Tuning a nanobody against holo-[acyl-carrier-protein] synthase

Holo-[acyl-carrier-protein] synthase is the bacterial enzyme that activates acyl carrier protein for fatty acid synthesis. The binder is a nanobody of 119 residues, numbered sequentially rather than by an antibody scheme.

Target sequence: MNNYPKIIGIGIDIIEVTRIASSCQKWVDRFEQRIYTQKERNYCGEPPLRYQRLAARFAAKEATFKALGTGLINGMQWTDIEVLPDELGKPIITLLNETKRYAETIGVSEQMITLSHTNDYAVANVILFGYPSTIKT

Starting nanobody: QGQLVESGGGLVQPGGSLRLSCADAGSNFADNYMAWYRQAPGKERELVARITSVGRINYADFVKGRFTISRDNAKSTLYLQMNSLKPEDTAMYYCARDDLRGGEMTEYWGQGTRVTVSA

Predicted complex (target, then binder):
């Protein structure tokens, strides 16, 4: 009877921009390649704006794992979550690989994101929508 | 904090094989990136191979198919199968674990195991 998708999960995360910047500088490619897709690294560009953009995406990935309720379980990776702008600059979140497969098993069909930041902090909010699976007990 | 313990090093003739193991006493092995590094006398430590938490692998160019990295998450153990060993592979081999929490990465190292390749 009701065909409306439901909220399956919600997540929020906040992170210091300087923490991300310090990690990028200390570990270089080892940090960035673990967390961000090549497309995300390309989009984020060059300092100084680079670190705000990377911090927002880190927060988005953390918020996504919180919304899934799992954290980073076996088979999932940070790069399974990709945040890139659409043609109008709106952030679009895409789930990939094992994280996408897990999200589908719990009924997720759509995901939405909003990002915000100050000079010092980045915040992301993620909402997962779909049709929850029946839980057998 | 968890402790990394390497084993399986030794003396071997050119063309021989060794299998290195790294036991991780930490409780979150399956979530971490693991690597093997080596350091020859008078040289800087260099990457040999890296394996992600999902089993994706990178090898250094000098490996050229001779070494195989693997992990057993159930046993919390990292392996390096080294075949066709050459004298230039003589080095101290180190296991490393890259932990990532809250936007910070911390690298932990074992004490190493010695590999000597000579006639």
């Amino acid at each position: 009877m009701n065909n409306y998708p439901k909220i399956i999960g919600i997540g929020i995360d906040i992170i210091e921009v300087t923490r991300i910047a310090s990690s990028c500088q200390k570990w270089v490619d080892r940090f960035e390649q673990r967390i961000y897709t090549q497309k995300e690294r390309n989009y984020c560009g060059e300092p100084p704006l680079r670190y705000q953009r990377l911090a927002a995406r880190f927060a988005a990935k953390e918020a996504t794992f919180k919304a899934l309720g799992t954290g980073l379980i076996n088979g999932m990776q940070w790069t399974d979550i990709e945040v890139l702008p659409d043609e109008l600059g709106k952030p679009i979140i895409t789930l990939l690989n094992e994280t996408k497969r897990y999200a589908e098993t719990i009924g997720v069909s759509e995901q939405m994101i909003t990002l915000s930041h100050t000079n010092d902090y980045a915040v992301a909010n993620v909402i997962l929508f779909g049709y929850p699976s029946t839980i057998k007990t | 904090q968890g402790q990394l313990v390497e084993s399986g090093g030794g003396l071997v003739q050119p063309g021989g094989s060794l299998r290195l193991s790294c036991a991780d006493a930490g409780s979150n092995f399956a979530d971490n990136y693991m690597a093997w590094y080596r350091q020859a006398p008078g040289k800087e430590r260099e990457l040999v191979a890296r394996i992600t938490s999902v089993g994706r692998i990178n090898y250094a160019d000098f490996v050229k198919g001779r070494f195989t990295i693997s992990r057993d998450n159930a046993k919390s153990t990292l392996y390096l199968q080294m075949n066709s060993l050459k004298p230039e592979d003589t080095a101290m081999y180190y296991c490393a674990r890259d932990d990532l929490r809250g936007g910070e990465m911390t690298e932990y190292w074992g004490q190493g195991t010695r590999v000597t390749v000579s006639a």

The site has a helical face, where the target's Arg19, Arg30 and Arg34 mix with the aromatic Trp27 and Phe31, and a loop running from Leu72 to Gln77. Of the nanobody's three binding loops, CDR3 covers the helices, while CDR1 and CDR2 reach both parts. Every structure and binding effect here is computed, not measured.

1. The binder's Tyr33, in CDR1, rests against target Arg34, and its Gly103, in CDR3, makes a backbone hydrogen bond to target Ser23. Does aspartate in place of Tyr33, with proline in place of Gly103, leave binding intact? Result: No, predicted binding is badly impaired. The mutant cannot be placed reliably on the target, and either mutation could be responsible.

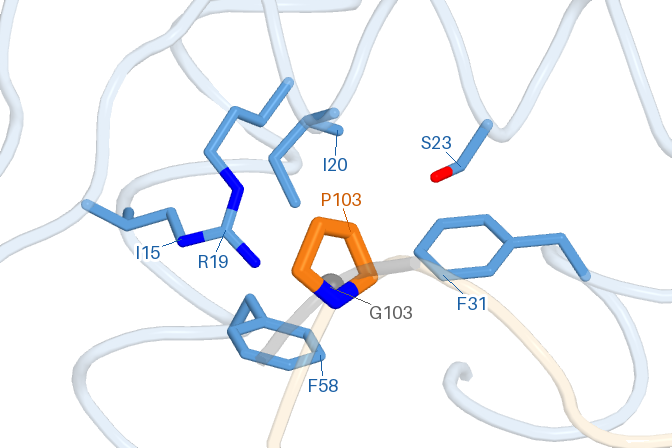
Proline in place of Gly103 near target Arg19, Ser23 and Phe31, with the old residue gray, the new one orange and the target's residues blue. Dashes in these pictures mark polar contacts in a single prediction; the discussion ignores those that don't recur across predictions.

2. Ser53, in CDR2, only grazes target Met76. Is the mutant with asparagine in place of Ser53 worse at binding than the starting design? Result: No, it is predicted to be better, and it becomes the best design so far. Asn53 hydrogen bonds to the backbone of Met76, probably because its longer amide side chain spans a gap that serine cannot.

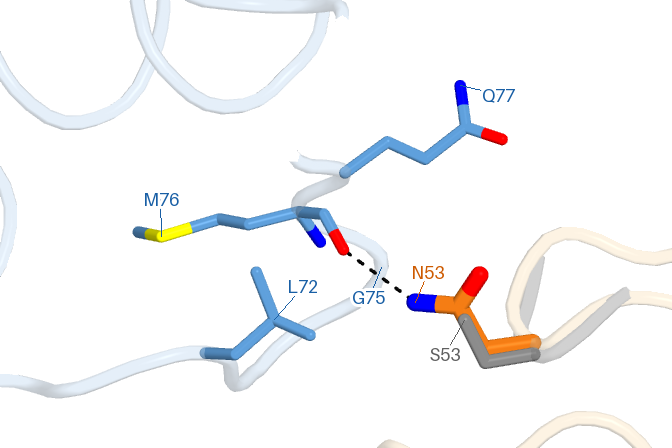
Asparagine in place of Ser53, beside target Leu72, Gly75, Met76 and Gln77.

3. Arg50, in CDR2, lies against target Arg30, positive beside positive, while Gly103 bonds to target Ser23. What happens to binding with aspartate in place of Arg50 and asparagine in place of Gly103? Result: Computed binding becomes much weaker. No trustworthy complex emerges. Relieving a charge repulsion looks attractive, but its effect cannot be separated from the change in CDR3.

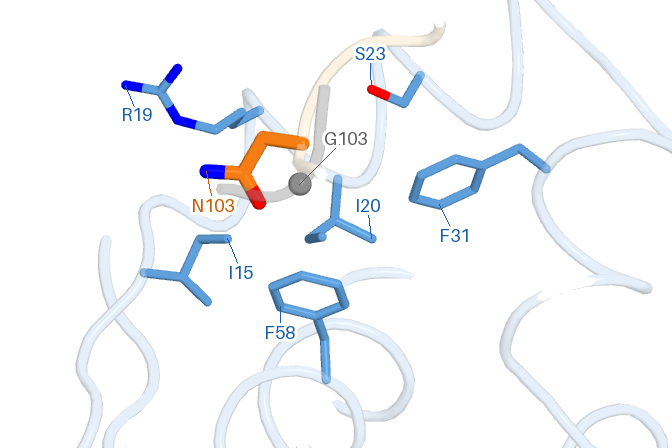
Asparagine in place of Gly103, overlaid on the earlier pose near target Arg19, Ser23 and Phe31.

4. Tyr33 leans on target Arg34, and Met105, in CDR3, contacts target Trp27 and Arg30, with a backbone hydrogen bond to Trp27. Is phenylalanine in place of Tyr33, with alanine in place of Met105, likely to strengthen binding? Result: No, it is expected to weaken it greatly. The binding position becomes uncertain. Losing methionine's packing, tyrosine's hydroxyl or both could explain this.

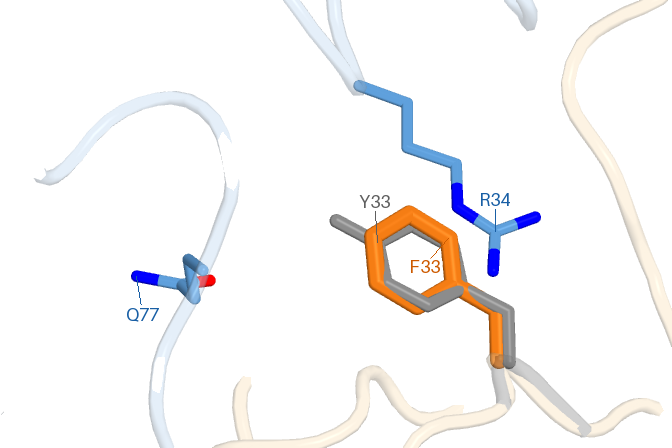
Phenylalanine in place of Tyr33, overlaid on the earlier pose beside target Arg34 and Gln77.

5. Asp31, in CDR1, sits against target Leu72. Does leucine in place of Asp31 enhance binding? Result: Yes, modelled binding improves, and Leu31 is carried forward with Asn53. Leucine touches both Leu72 and Ile73 of the target. This greasy patch probably prefers a nonpolar neighbor to a carboxylate, which is costly to shield from water.

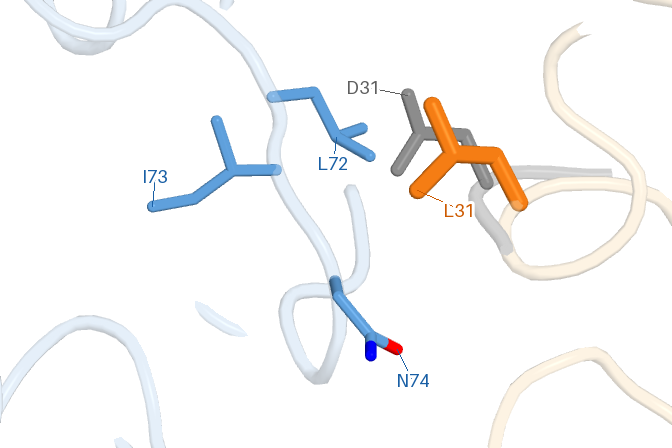
Leucine in place of Asp31, beside target Leu72, Ile73 and Asn74.

6. Gly103 still makes its backbone hydrogen bond to target Ser23. Does proline in place of Gly103, on its own, leave binding intact? Result: No, it severely impairs predicted binding. There is no dependable bound arrangement to inspect. Proline restricts the backbone far more than glycine does, which may not suit CDR3 with its present sequence.

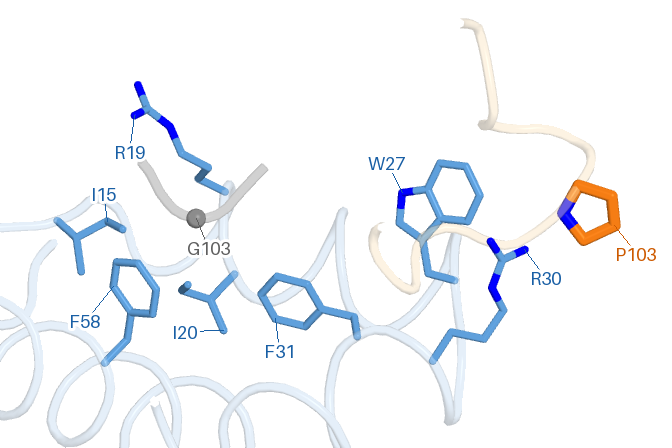
Proline in place of Gly103, overlaid on the earlier pose near target Arg19, Trp27 and Phe31.

7. Gly102, in CDR3, makes a backbone hydrogen bond to target Arg19. Is the mutant with aspartate in place of Gly102 worse than the best design so far? Result: No, it is predicted to be about equivalent, and glycine stays. The bond survives, but Asp102 lies near the negative Glu62 of the target. That repulsion may cancel any attraction to Arg19.

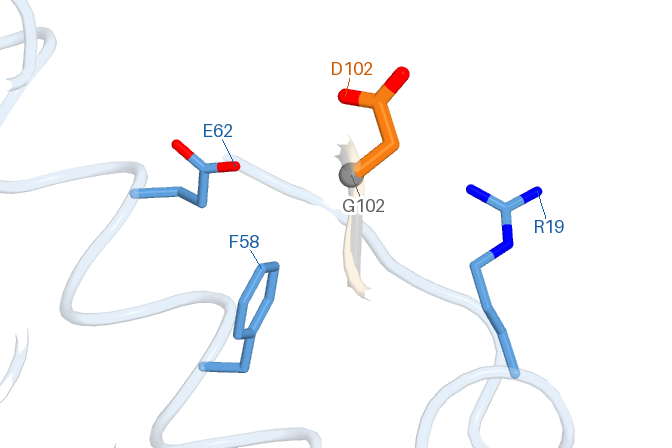
Aspartate in place of Gly102, with target Arg19, Phe58 and Glu62.

8. Ala30, in CDR1, just brushes target Asn74. What consequence does tyrosine in place of Ala30 have? Result: Essentially none for computed binding, so the mutation is not kept. The ring does settle against Asn74, but contact with this polar loop residue seems to be worth little.

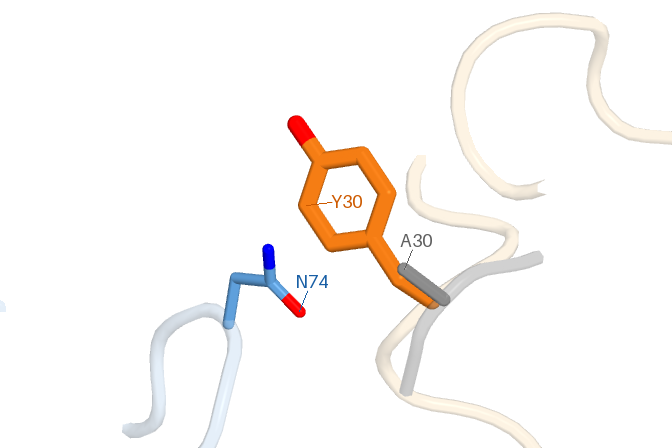
Tyrosine in place of Ala30, next to target Asn74.

9. Ala30 therefore retains its faint contact with target Asn74. Is serine in place of Ala30 likely to strengthen binding? Result: No, it is expected to be roughly neutral, and alanine stays. Serine hardly reaches Asn74 either, suggesting a tolerant position at the edge of the interface.

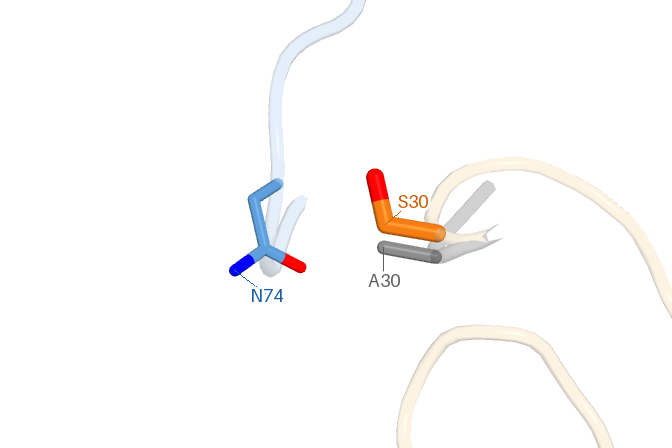
Serine in place of Ala30, next to target Asn74.

10. Asn53 hydrogen bonds to the backbone of target Met76. Does leucine in place of Asn53 enhance binding? Result: No, it sharply reduces predicted binding. The mutant finds no convincing position on the target. Leucine is close to asparagine in size but cannot hydrogen bond through its side chain, so it may cover a polar backbone group without satisfying it.

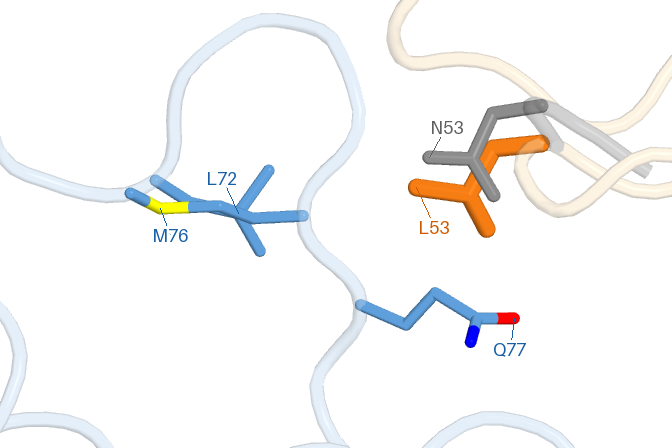
Leucine in place of Asn53, overlaid on the earlier pose beside target Leu72, Met76 and Gln77.

11. Asp99, in CDR3, makes only glancing contact with target Arg34. Does phenylalanine in place of Asp99 leave binding intact? Result: Yes, modelled binding is essentially untouched, and aspartate stays. Phe99 is similarly marginal to Arg34, so the negative charge appears dispensable in this design.

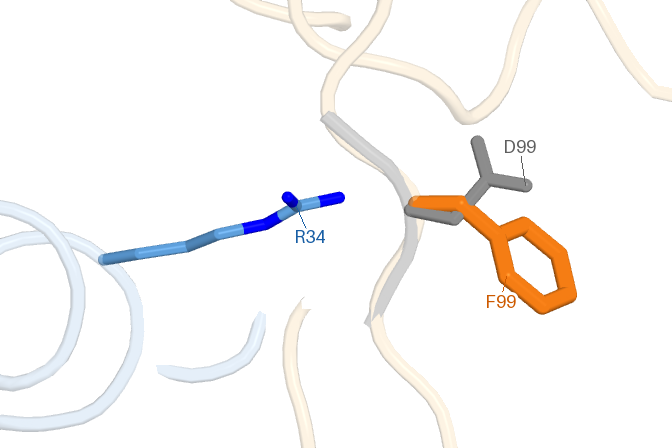
Phenylalanine in place of Asp99, near target Arg34.

12. Leu31 nestles against target Leu72 and Ile73, and Gly103 bonds to target Ser23. Is the mutant with glutamate in place of Leu31 and proline in place of Gly103 worse than the best design so far? Result: Yes, it is predicted to be far worse. Its placement is unreliable. Proline alone does similar damage in mutant 6, so any cost of restoring a charge at position 31 is hidden.

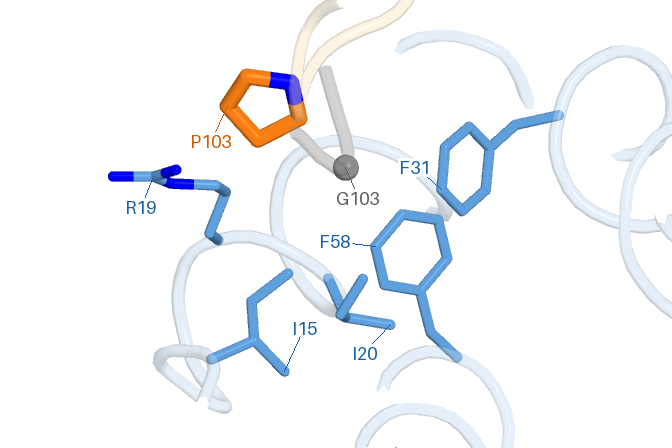
Proline in place of Gly103, overlaid on the earlier pose near target Ile15, Ile20 and Phe58.

13. Leu31 still covers target Leu72 and Ile73. What does alanine in place of Leu31 do to binding? Result: Computed binding is about unchanged, and leucine stays. Alanine merely skims target Arg34 and Leu72. The gain in mutant 5 may therefore owe more to removing aspartate than to leucine's extra packing.

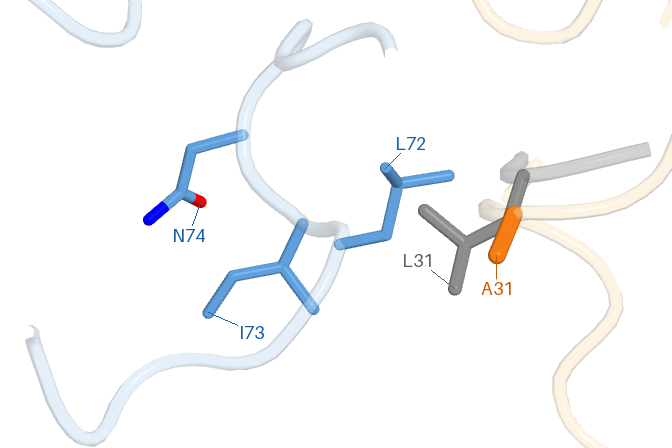
Alanine in place of Leu31, beside target Leu72, Ile73 and Asn74.

14. Leu31 meets target Leu72 and Ile73, while Gly103 holds its bond to target Ser23. Is glycine in place of Leu31, with alanine in place of Gly103, likely to strengthen binding? Result: No, binding is expected to be much weaker. No credible complex is obtained. Glycine might loosen CDR1, or alanine might reshape CDR3, but neither is tested alone.

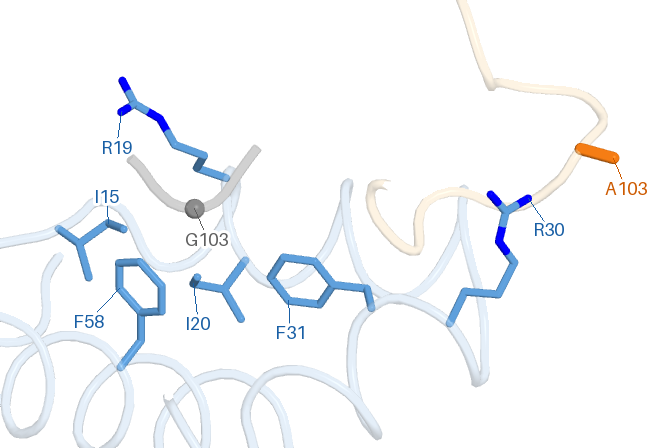
Alanine in place of Gly103, overlaid on the earlier pose near target Arg19, Arg30 and Phe31.

15. Asp99 scarcely contacts target Arg34, and Gly103 bonds to target Ser23. Does glutamate in place of Asp99, with proline in place of Gly103, enhance binding? Result: Yes, it enhances predicted binding, and both mutations are kept. Pro103 retains the Ser23 bond and tucks against target Ile15, Arg19, Ile20, Phe31 and Phe58. Filling this largely hydrophobic pocket plausibly outweighs what is lost: Leu100's contact with target Ile35, and both Gly102's hydrogen bond and Glu104's packing with target Arg19. Since proline alone is harmful in the same background, it appears to depend on Glu99. The contacts do not explain why, as Glu99 still only brushes Arg34.

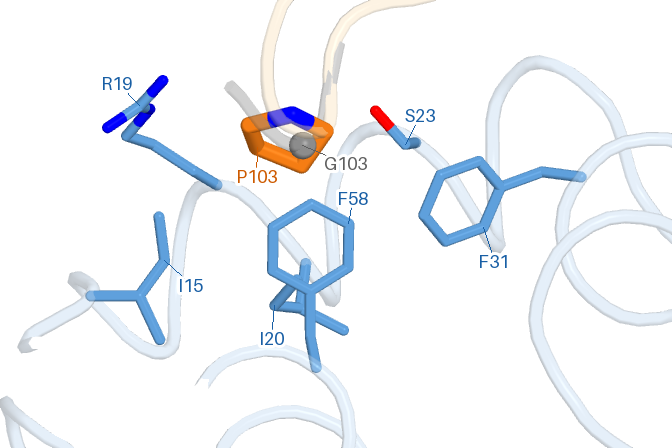
Proline in place of Gly103, with target Ile15, Arg19, Ile20, Ser23, Phe31 and Phe58.

Mutant 15 is the best design overall, carrying Leu31, Asn53, Glu99 and Pro103. Its interface is modelled with confidence, and it is predicted to bind far better than the starting nanobody.

Final sequence: QGQLVESGGGLVQPGGSLRLSCADAGSNFALNYMAWYRQAPGKERELVARITNVGRINYADFVKGRFTISRDNAKSTLYLQMNSLKPEDTAMYYCARDELRGPEMTEYWGQGTRVTVSA

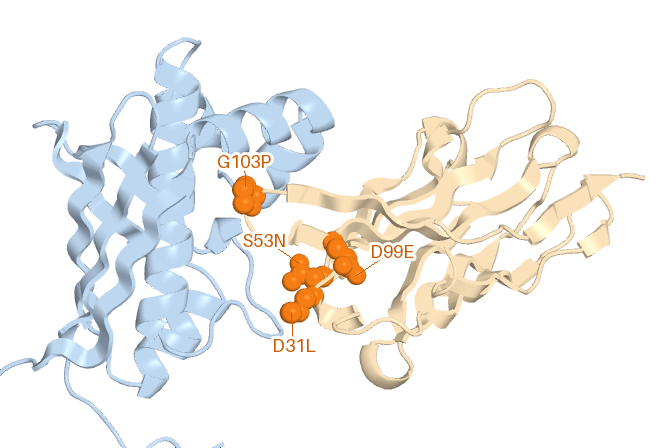
The whole final complex, with the target pale blue, the binder pale orange and the side chains that differ from the start as orange spheres.

The predictions favor a binder whose CDR3 brings both nonpolar and acidic side chains to the helical face. Leu100 meets target Phe31 and Trp78, Met105 lies on target Trp27 and Arg30, and Pro103 occupies the hydrophobic pocket. Asp98 and Glu107 form salt bridges with target Arg30, as Glu104 does with target Arg19. Outside CDR3, Tyr33 rests on target Arg34, and Val54 on target Gly75 and Gln77. Most of these roles are read from the modelled structure, without a single mutation to test them.

Along the target's loop, the predictions favor a hydrogen-bonding asparagine at binder position 53 and a nonpolar residue at 31, where alanine does about as well as leucine. Positions 30 and 102 tolerate the mutations tried but gain nothing. They disfavor leucine at 53, aspartate at 31, and every tested mutant that replaces Gly103 while keeping Asp99. Proline at 103 is favored only alongside glutamate at 99, so the two are best carried as a pair.